The target is an SRPBCC domain-containing protein from Oligoflexus.

Target sequence: MVMPSMFQAEVQDSLVIQASKRQVFNTLLQWSTFPEWNPYITRIDGKPEVGQDINVVFFMGMGPRMPLRCKVLTADAQKTTLSWEYKAPLPWLYTAQHSFVIQEIHPGQCQITQKEAMQGLFACRLLGFLHGILRKRFQLMHAALRKQVKRSAA

Starting binder sequence: GEKEKRKKFIGFFKKFKEQRKKDPNNFEKMRKLFLDVVAFFFEGEDDEEAEKEVREMVENLSDDEIRAVADLFDFFYDLMKYFLP

Modelled complex:
Amino acid sequence: MVMPSMFQAEVQDSLVIQASKRQVFNTLLQWSTFPEWNPYITRIDGKPEVGQDINVVFFMGMGPRMPLRCKVLTADAQKTTLSWEYKAPLPWLYTAQHSFVIQEIHPGQCQITQKEAMQGLFACRLLGFLHGILRKRFQLMHAALRKQVKRSAA
Amino acid sequence: GEKEKRKKFIGFFKKFKEQRKKDPNNFEKMRKLFLDVVAFFFEGEDDEEAEKEVREMVENLSDDEIRAVADLFDFFYDLMKYFLP
Repeated sequence: MVMPSMFQAEVQDSLVIQASKRQVFNTLLQWSTFPEWNPYITRIDGKPEVGQDINVVFFMGMGPRMPLRCKVLTADAQKTTLSWEYKAPLPWLYTAQHSFVIQEIHPGQCQITQKEAMQGLFACRLLGFLHGILRKRFQLMHAALRKQVKRSAA
Repeated sequence: GEKEKRKKFIGFFKKFKEQRKKDPNNFEKMRKLFLDVVAFFFEGEDDEEAEKEVREMVENLSDDEIRAVADLFDFFYDLMKYFLP
């Protein structure tokens, strides 16, 4: 079934970080450190390799930590991109891609963009509810990432 | 308005969770609840053919597929319930 465009939605946030894109990407791939500093994605089990199944544990600011089984779509050191996908057992009901793209602005200065894109019957209604919550979580993660990058460089 | 739509949306997931607790094998009742969710999503949409197509997909889901839907609804309810006004 081809879903109408009204079953697609996305949310994103960006932050400029005074560090190279390599430094930010390397920090983002240090998943073993996430429980120590990441207020949003508190843990990832698995390897950042295309096609690998991973368990992503996230915290929305209230309630329990929520595990989600995903598959890595991209993990590209040259392009400094990382993304994974969740597919519900009925993909026409809900699929989502979570991505990080890091782009160099100047030497020693880059921009990270985190995006959640959703498709399926639930996409617009669900994201309408979660949009502000997710954007705030992205903002908090980006601030924490900036601090962690600075700490790692010292 | 928007607050009432959010309450209705979350109310469906709560009904799913309550039905699973009462009788986790009553797939016909859960299918009927899922059809109510479809009606809510297409409320105000002028695309009767798309709604018909989605309803047919729901009507043709196996019991295992309905269980998978219910698992997804439980996940979303747990995600959303802490953010109700």

All structures and changes in binding described here are computed predictions, not measurements.

Problem: The first trial mutates the starting binder with Glu53Pro in helix 3 and Phe76Val in helix 4. What happens?

Solution: The modelled interface deteriorates. Phe76 rests against the target's Tyr94, Phe122 and Leu126, whereas valine only grazes Leu126. Position 53 also loses its contact with target Met1. Valine is probably too small for this hydrophobic patch, and proline may disturb helix 3, but the two effects cannot be separated.

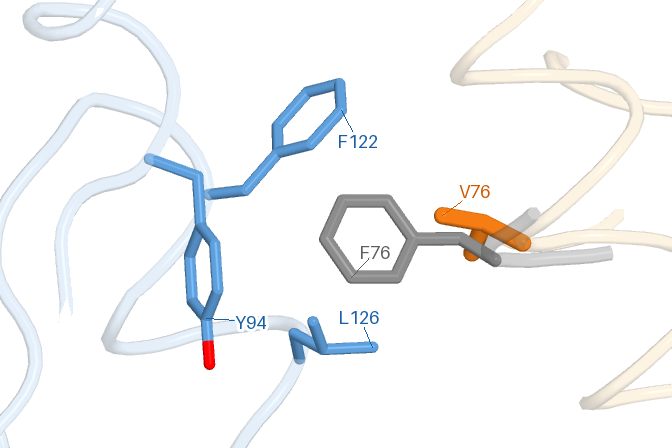
Phe76Val, with the old side chain in gray, the new one in orange, and target Tyr94, Phe122 and Leu126 in blue. These views use one predicted model apiece and draw its polar contacts as dashes; a bond that most other predictions lack is treated as absent in the text.

Problem: How does the starting binder respond to the loop mutation Glu45Lys together with Phe76Asn?

Solution: The pair is predicted to weaken binding greatly. Position 45 still touches target Met6 despite its reversed charge, but Asn76 keeps none of phenylalanine's contacts. A small polar residue facing a hydrophobic patch is the likelier cause, although neither mutation is tested alone.

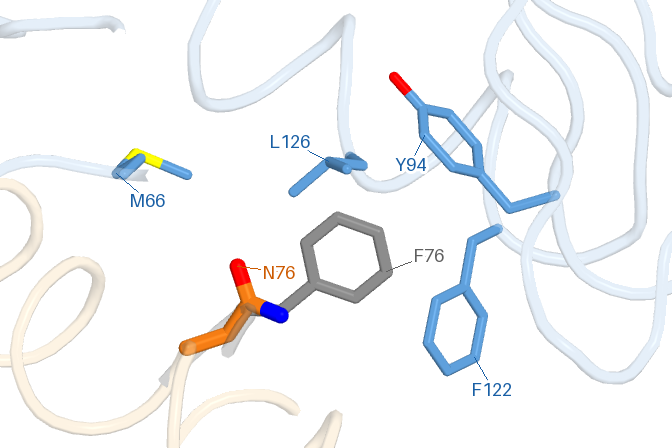
Phe76Asn, shown with target Met66, Tyr94, Phe122 and Leu126.

Problem: What does Met80Leu, in binder helix 4, do on its own?

Solution: Predicted binding is essentially unchanged, so methionine stays. Leucine keeps the contact with target Leu126 and exchanges Phe129 for Leu130, while binder Phe83 also loses touch with Phe129. Either hydrophobic side chain seems to serve here.

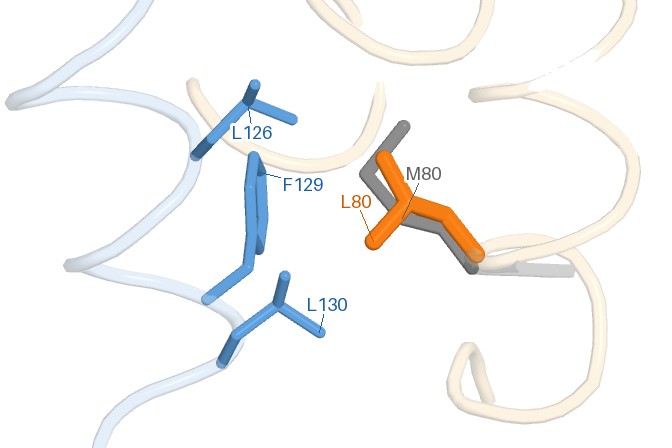
Met80Leu, shown with target Leu126, Phe129 and Leu130.

Problem: Phe75Leu replaces a ring in binder helix 4 with a branched aliphatic side chain. Is it expected to help or hurt?

Solution: It is expected to hurt. Phenylalanine spans the target's Phe58, Met66 and Leu68, all in strands, while leucine reaches only Met66. Leucine is hydrophobic too, but apparently covers too little of this surface.

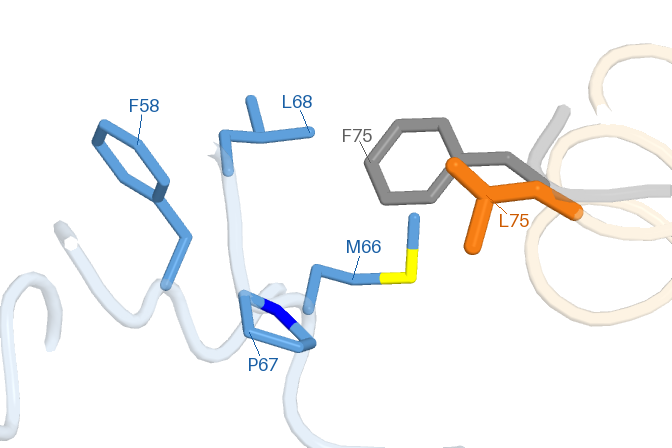
Phe75Leu, shown with target Phe58, Met66, Pro67 and Leu68.

Problem: What if Phe75Leu comes with Glu43Gly, in a binder loop?

Solution: This design scores below the starting binder. Leu75 again reaches only target Met66, and glycine gives up the glancing contact that Glu43 makes with target Arg125. Since Phe75Leu is unfavorable alone, it may account for the result without any effect from glycine.

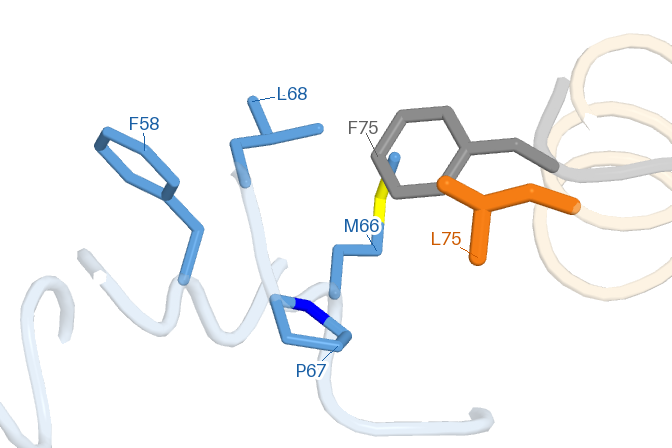
The Phe75Leu site, with target Phe58, Met66, Pro67 and Leu68.

Problem: Glu65Trp puts a large aromatic side chain into binder helix 4. How does it fare?

Solution: The mutation is predicted to destabilize the complex. Tryptophan keeps the contact with target Leu90 and adds Pro89 in the same loop. Elsewhere, however, binder Phe34 loses target Trp92, and binder Lys5 comes close to the similarly charged target Arg125. These shifts may outweigh the local gain.

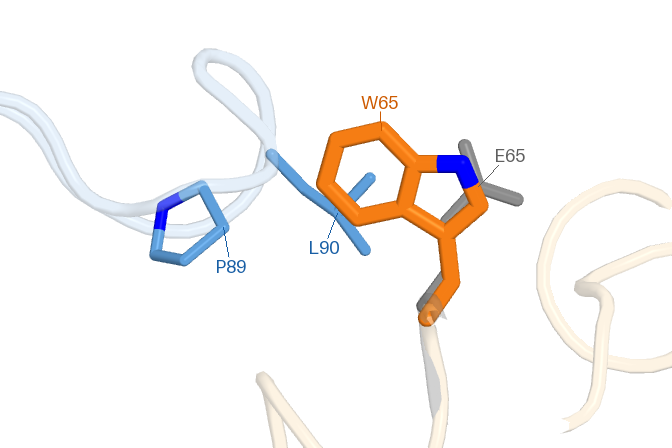
Glu65Trp, shown with target Pro89 and Leu90.

Problem: What follows from combining Met80Arg with Tyr82Lys, in the loop after binder helix 4?

Solution: The design scores far below the starting binder, and its placement on the target cannot be modelled reliably. Originally, Met80 lies against target Leu126 and Phe129, and Tyr82 covers the target loop of Met62, Gly63 and Pro64. These largely nonpolar surfaces probably accommodate charge poorly, but the new contacts are unknown and neither mutation can be singled out.

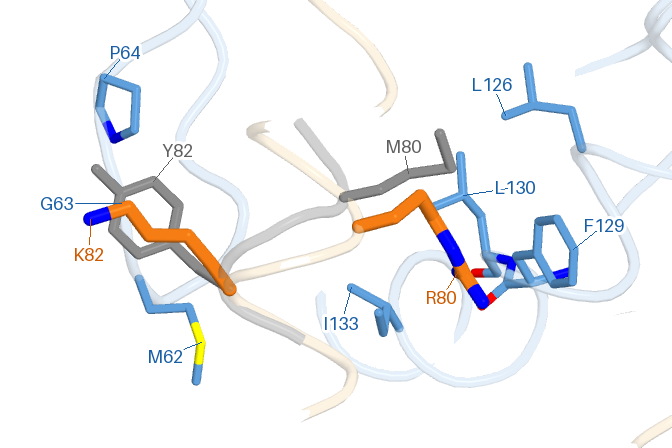
Met80Arg and Tyr82Lys, with target residues including Met62, Pro64, Leu126 and Phe129.

Problem: In binder helix 1, Arg6Asn swaps a long, positive side chain for a short, neutral one. What is the effect?

Solution: The modelled interface improves, and this becomes the best design so far. Asparagine touches target Phe129 just as arginine does, and binder Phe40 gains a contact with target Arg125. Removing a positive charge near Arg125 may be favorable, although binder Lys5 now approaches that residue, so the explanation is tentative.

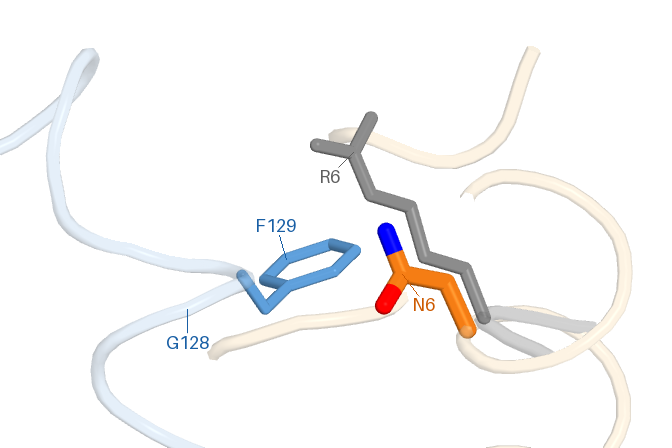
Arg6Asn, shown with target Gly128 and Phe129.

Problem: With Asn6 carried forward, how do Asn6Met and the helix 4 mutation Phe73Arg affect the binder?

Solution: Together they are predicted to destabilize the complex severely. Met6 keeps target Phe129 and adds Leu126, but Arg73 loses phenylalanine's contact with target Phe122. Binder Val37 also parts from Phe122, and a new salt bridge between binder Glu45 and target Arg125 does not rescue the design. Replacing a ring with a charge beside Phe122 is a plausible cause, though Met6 may contribute.

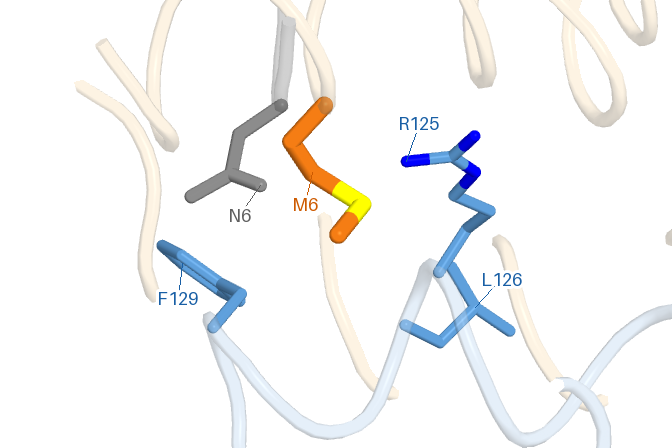
Asn6Met, shown with target Arg125, Leu126 and Phe129.

Problem: How does Phe76Glu alone compare with the best design so far?

Solution: It scores far below that design. Glutamate retains target Leu126 but loses the aromatic Tyr94 and Phe122, and burying its charge is probably costly. This single mutation supports what the valine and asparagine trials suggest: position 76 suits a large hydrophobic side chain.

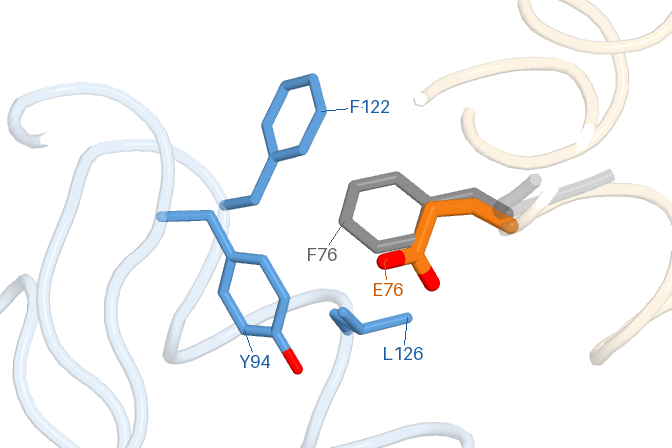
Phe76Glu, shown with target Tyr94, Phe122 and Leu126.

Problem: Ile10Val shortens a side chain in binder helix 1 by one carbon. Which way, if any, does the prediction move?

Solution: The mutation is predicted to strengthen binding and is kept alongside Asn6. Valine preserves the contact with target Phe129. Binder Leu84 now reaches Phe129 too, and binder Phe9 meets target Phe122, although binder Phe34 loses target Trp92. The smaller residue may let its neighbors settle more closely against the target helix.

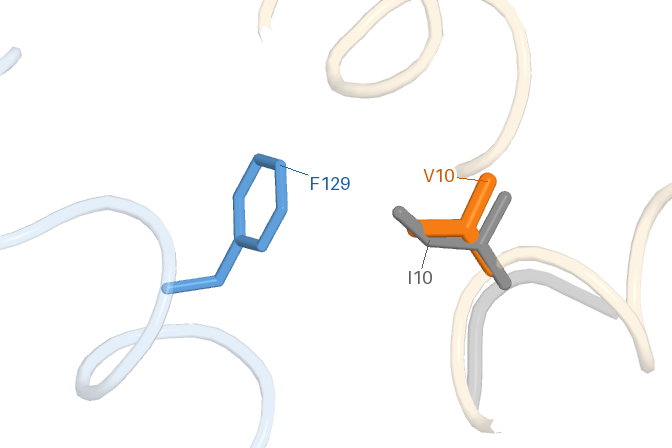
Ile10Val, shown with target Phe129.

Problem: What happens when Ala68Gly and Leu79Phe are both made in binder helix 4?

Solution: The modelled interface deteriorates. Glycine loses alanine's contact with target Pro89. Phe79 keeps target Met60, Met66 and Leu130, but both it and binder Phe75 lose target Phe58. The larger ring may crowd this region, and glycine may loosen the helix; the trial cannot apportion the loss.

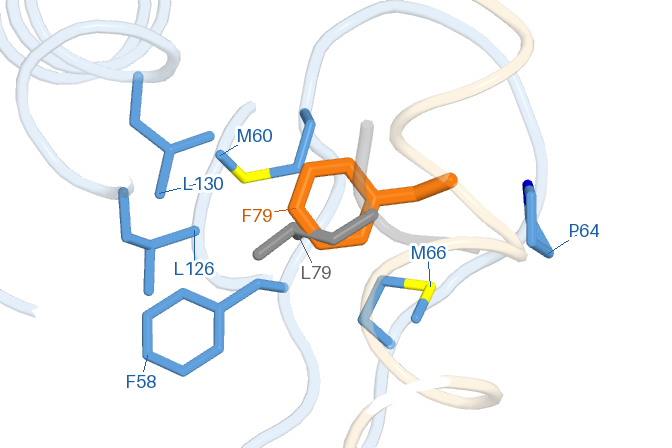
Leu79Phe, with target residues including Phe58, Met60, Met66 and Leu130.

Problem: Is Leu72Phe, in the same binder helix, expected to help or hurt?

Solution: This mutation is expected to hurt. The ring keeps target Ala88 and trades Leu93 for Tyr94 and Phe122. Along the helix, though, binder Phe76, Leu79 and Met80 lose target Phe122, Phe58 and Leu126, respectively. The extra bulk seems to gain its contacts at the expense of its neighbors.

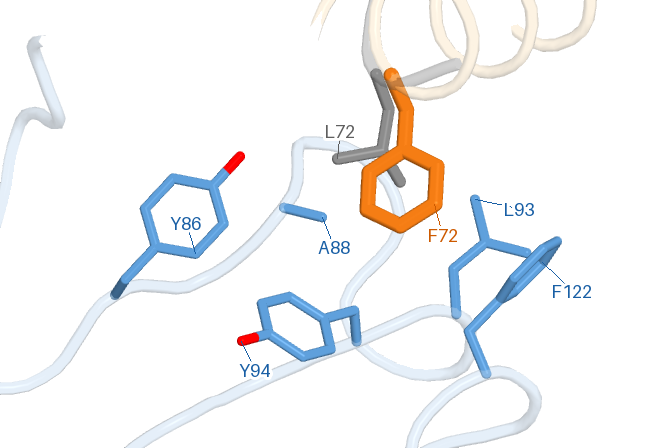
Leu72Phe, shown with target Tyr86, Ala88, Leu93, Tyr94 and Phe122.

Problem: How does the binder fare with Phe13Ile, in helix 1, combined with Met80Leu?

Solution: It scores above the best design so far, and both mutations are carried forward. Ile13 gives up phenylalanine's contact with target Phe122, which binder Leu72 now reaches. Leu80 keeps target Leu126 and Phe129 and adds Leu130, while some contacts elsewhere disappear. Met80Leu alone is neutral in the starting binder, so the gain may come from Phe13Ile, from the pairing, or from leucine fitting better once Asn6 and Val10 are present.

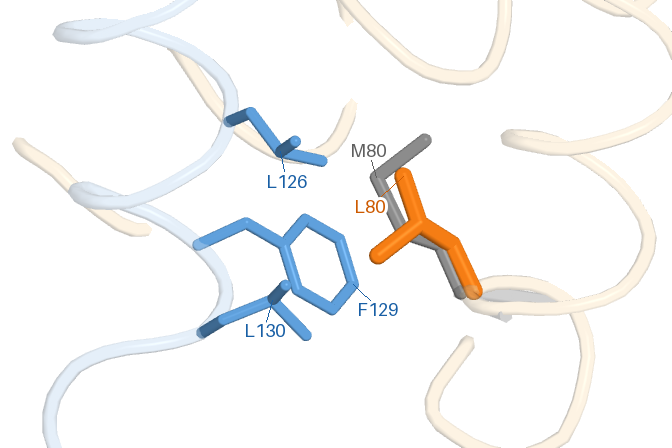
The Met80Leu site, with target Leu126, Phe129 and Leu130.

Problem: In this updated binder, what does Phe75Met do?

Solution: Predicted binding stays about level, and Phe75 is retained. The ring now touches only target Met66 and Leu68, and methionine exchanges these for target Tyr86. Its flexible chain may find compensating packing that leucine does not, although leucine was tried in a different background.

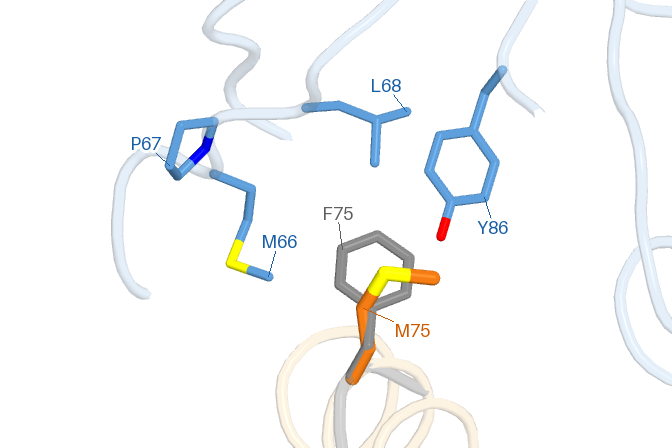
Phe75Met, shown with target Met66, Pro67, Leu68 and Tyr86.

Problem: What if Phe75Met is paired with Val54Ala, in binder helix 3?

Solution: The pair is predicted to weaken binding. Met75 lies against target Leu68 and Tyr86, while alanine loses valine's contact with target Leu121. Because Phe75Met alone changes little in the same design, the shorter side chain at position 54 is the likely cause.

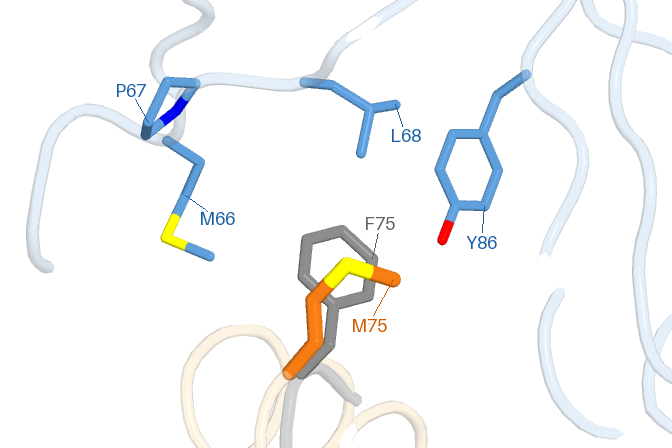
The Phe75Met site, with target Met66, Pro67, Leu68 and Tyr86.

Problem: What is the outcome of Phe42Glu, in binder helix 2?

Solution: The modelled interface deteriorates sharply. Phenylalanine nestles against Met6 and Phe7 near the target's N-terminus, whereas glutamate makes no lasting contact. A carboxylate is presumably a poor partner for these nonpolar side chains.

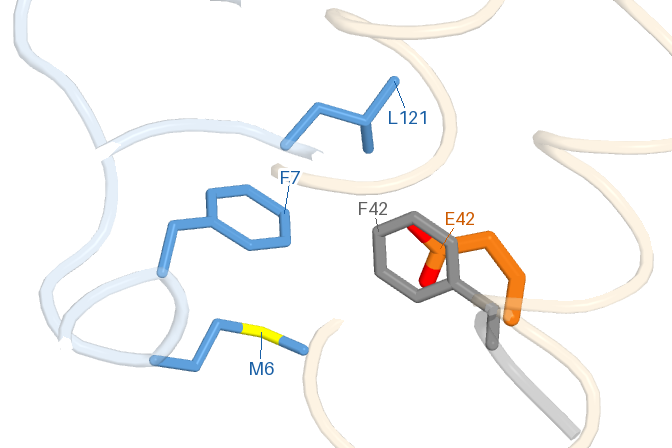
Phe42Glu, shown with target Met6, Phe7 and Leu121.

Problem: How does the binder respond to Asn6Met by itself?

Solution: The mutation is predicted to destabilize the complex, so Asn6 stays. In the best design so far, asparagine touches target Phe129 and also forms a hydrogen bond with target Arg125. Methionine keeps only Phe129. Arg125 also loses its salt bridge with binder Glu2 and its packing against binder Lys5 and Phe9, though it gains a backbone hydrogen bond with binder Phe41. Asparagine appears to help organize helix 1 around Arg125.

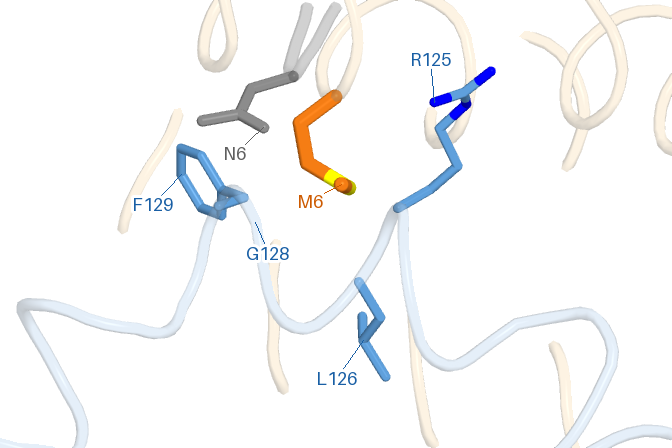
Asn6Met, shown with target Arg125, Leu126, Gly128 and Phe129.

The best design overall carries Arg6Asn, Ile10Val, Phe13Ile and Met80Leu. It scores far above the starting binder, and its interface is predicted with confidence.

Final binder sequence: GEKEKNKKFVGFIKKFKEQRKKDPNNFEKMRKLFLDVVAFFFEGEDDEEAEKEVREMVENLSDDEIRAVADLFDFFYDLLKYFLP

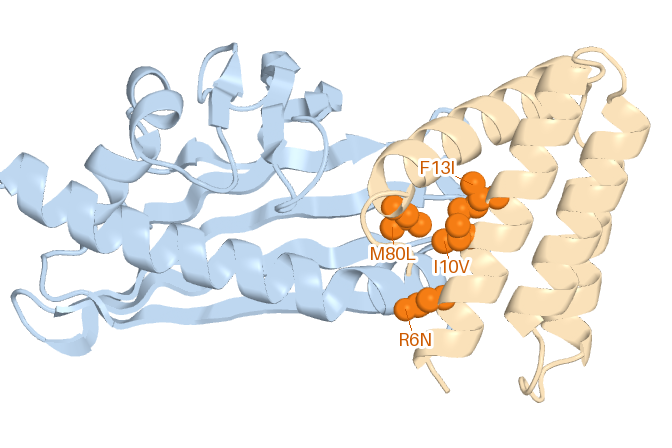
The final complex, with the target in pale blue, the binder in pale orange, and side chains that differ from the start as orange spheres.

The predictions favor a broad hydrophobic binder face with carefully sized side chains. The clearest cases are Phe76, against target Tyr94, Phe122 and Leu126, and Phe42, against target Met6 and Phe7. Paired mutations suggest, less firmly, keeping binder Phe73, Tyr82 and Val54. Position 75 accepts phenylalanine or methionine against the target's strands, but fares worse with leucine. Position 80 accepts leucine or methionine beside target Leu126.

In binder helix 1, the predictions favor modest side chains: a polar asparagine at position 6 to engage target Arg125, valine at position 10 against target Phe129, and isoleucine at position 13, at least alongside Leu80.

They disfavor charged or small polar residues in place of the aromatic anchors. They also disfavor added bulk at binder positions 65 and 72, and possibly 79, where larger side chains come with lost contacts elsewhere in the modelled interface.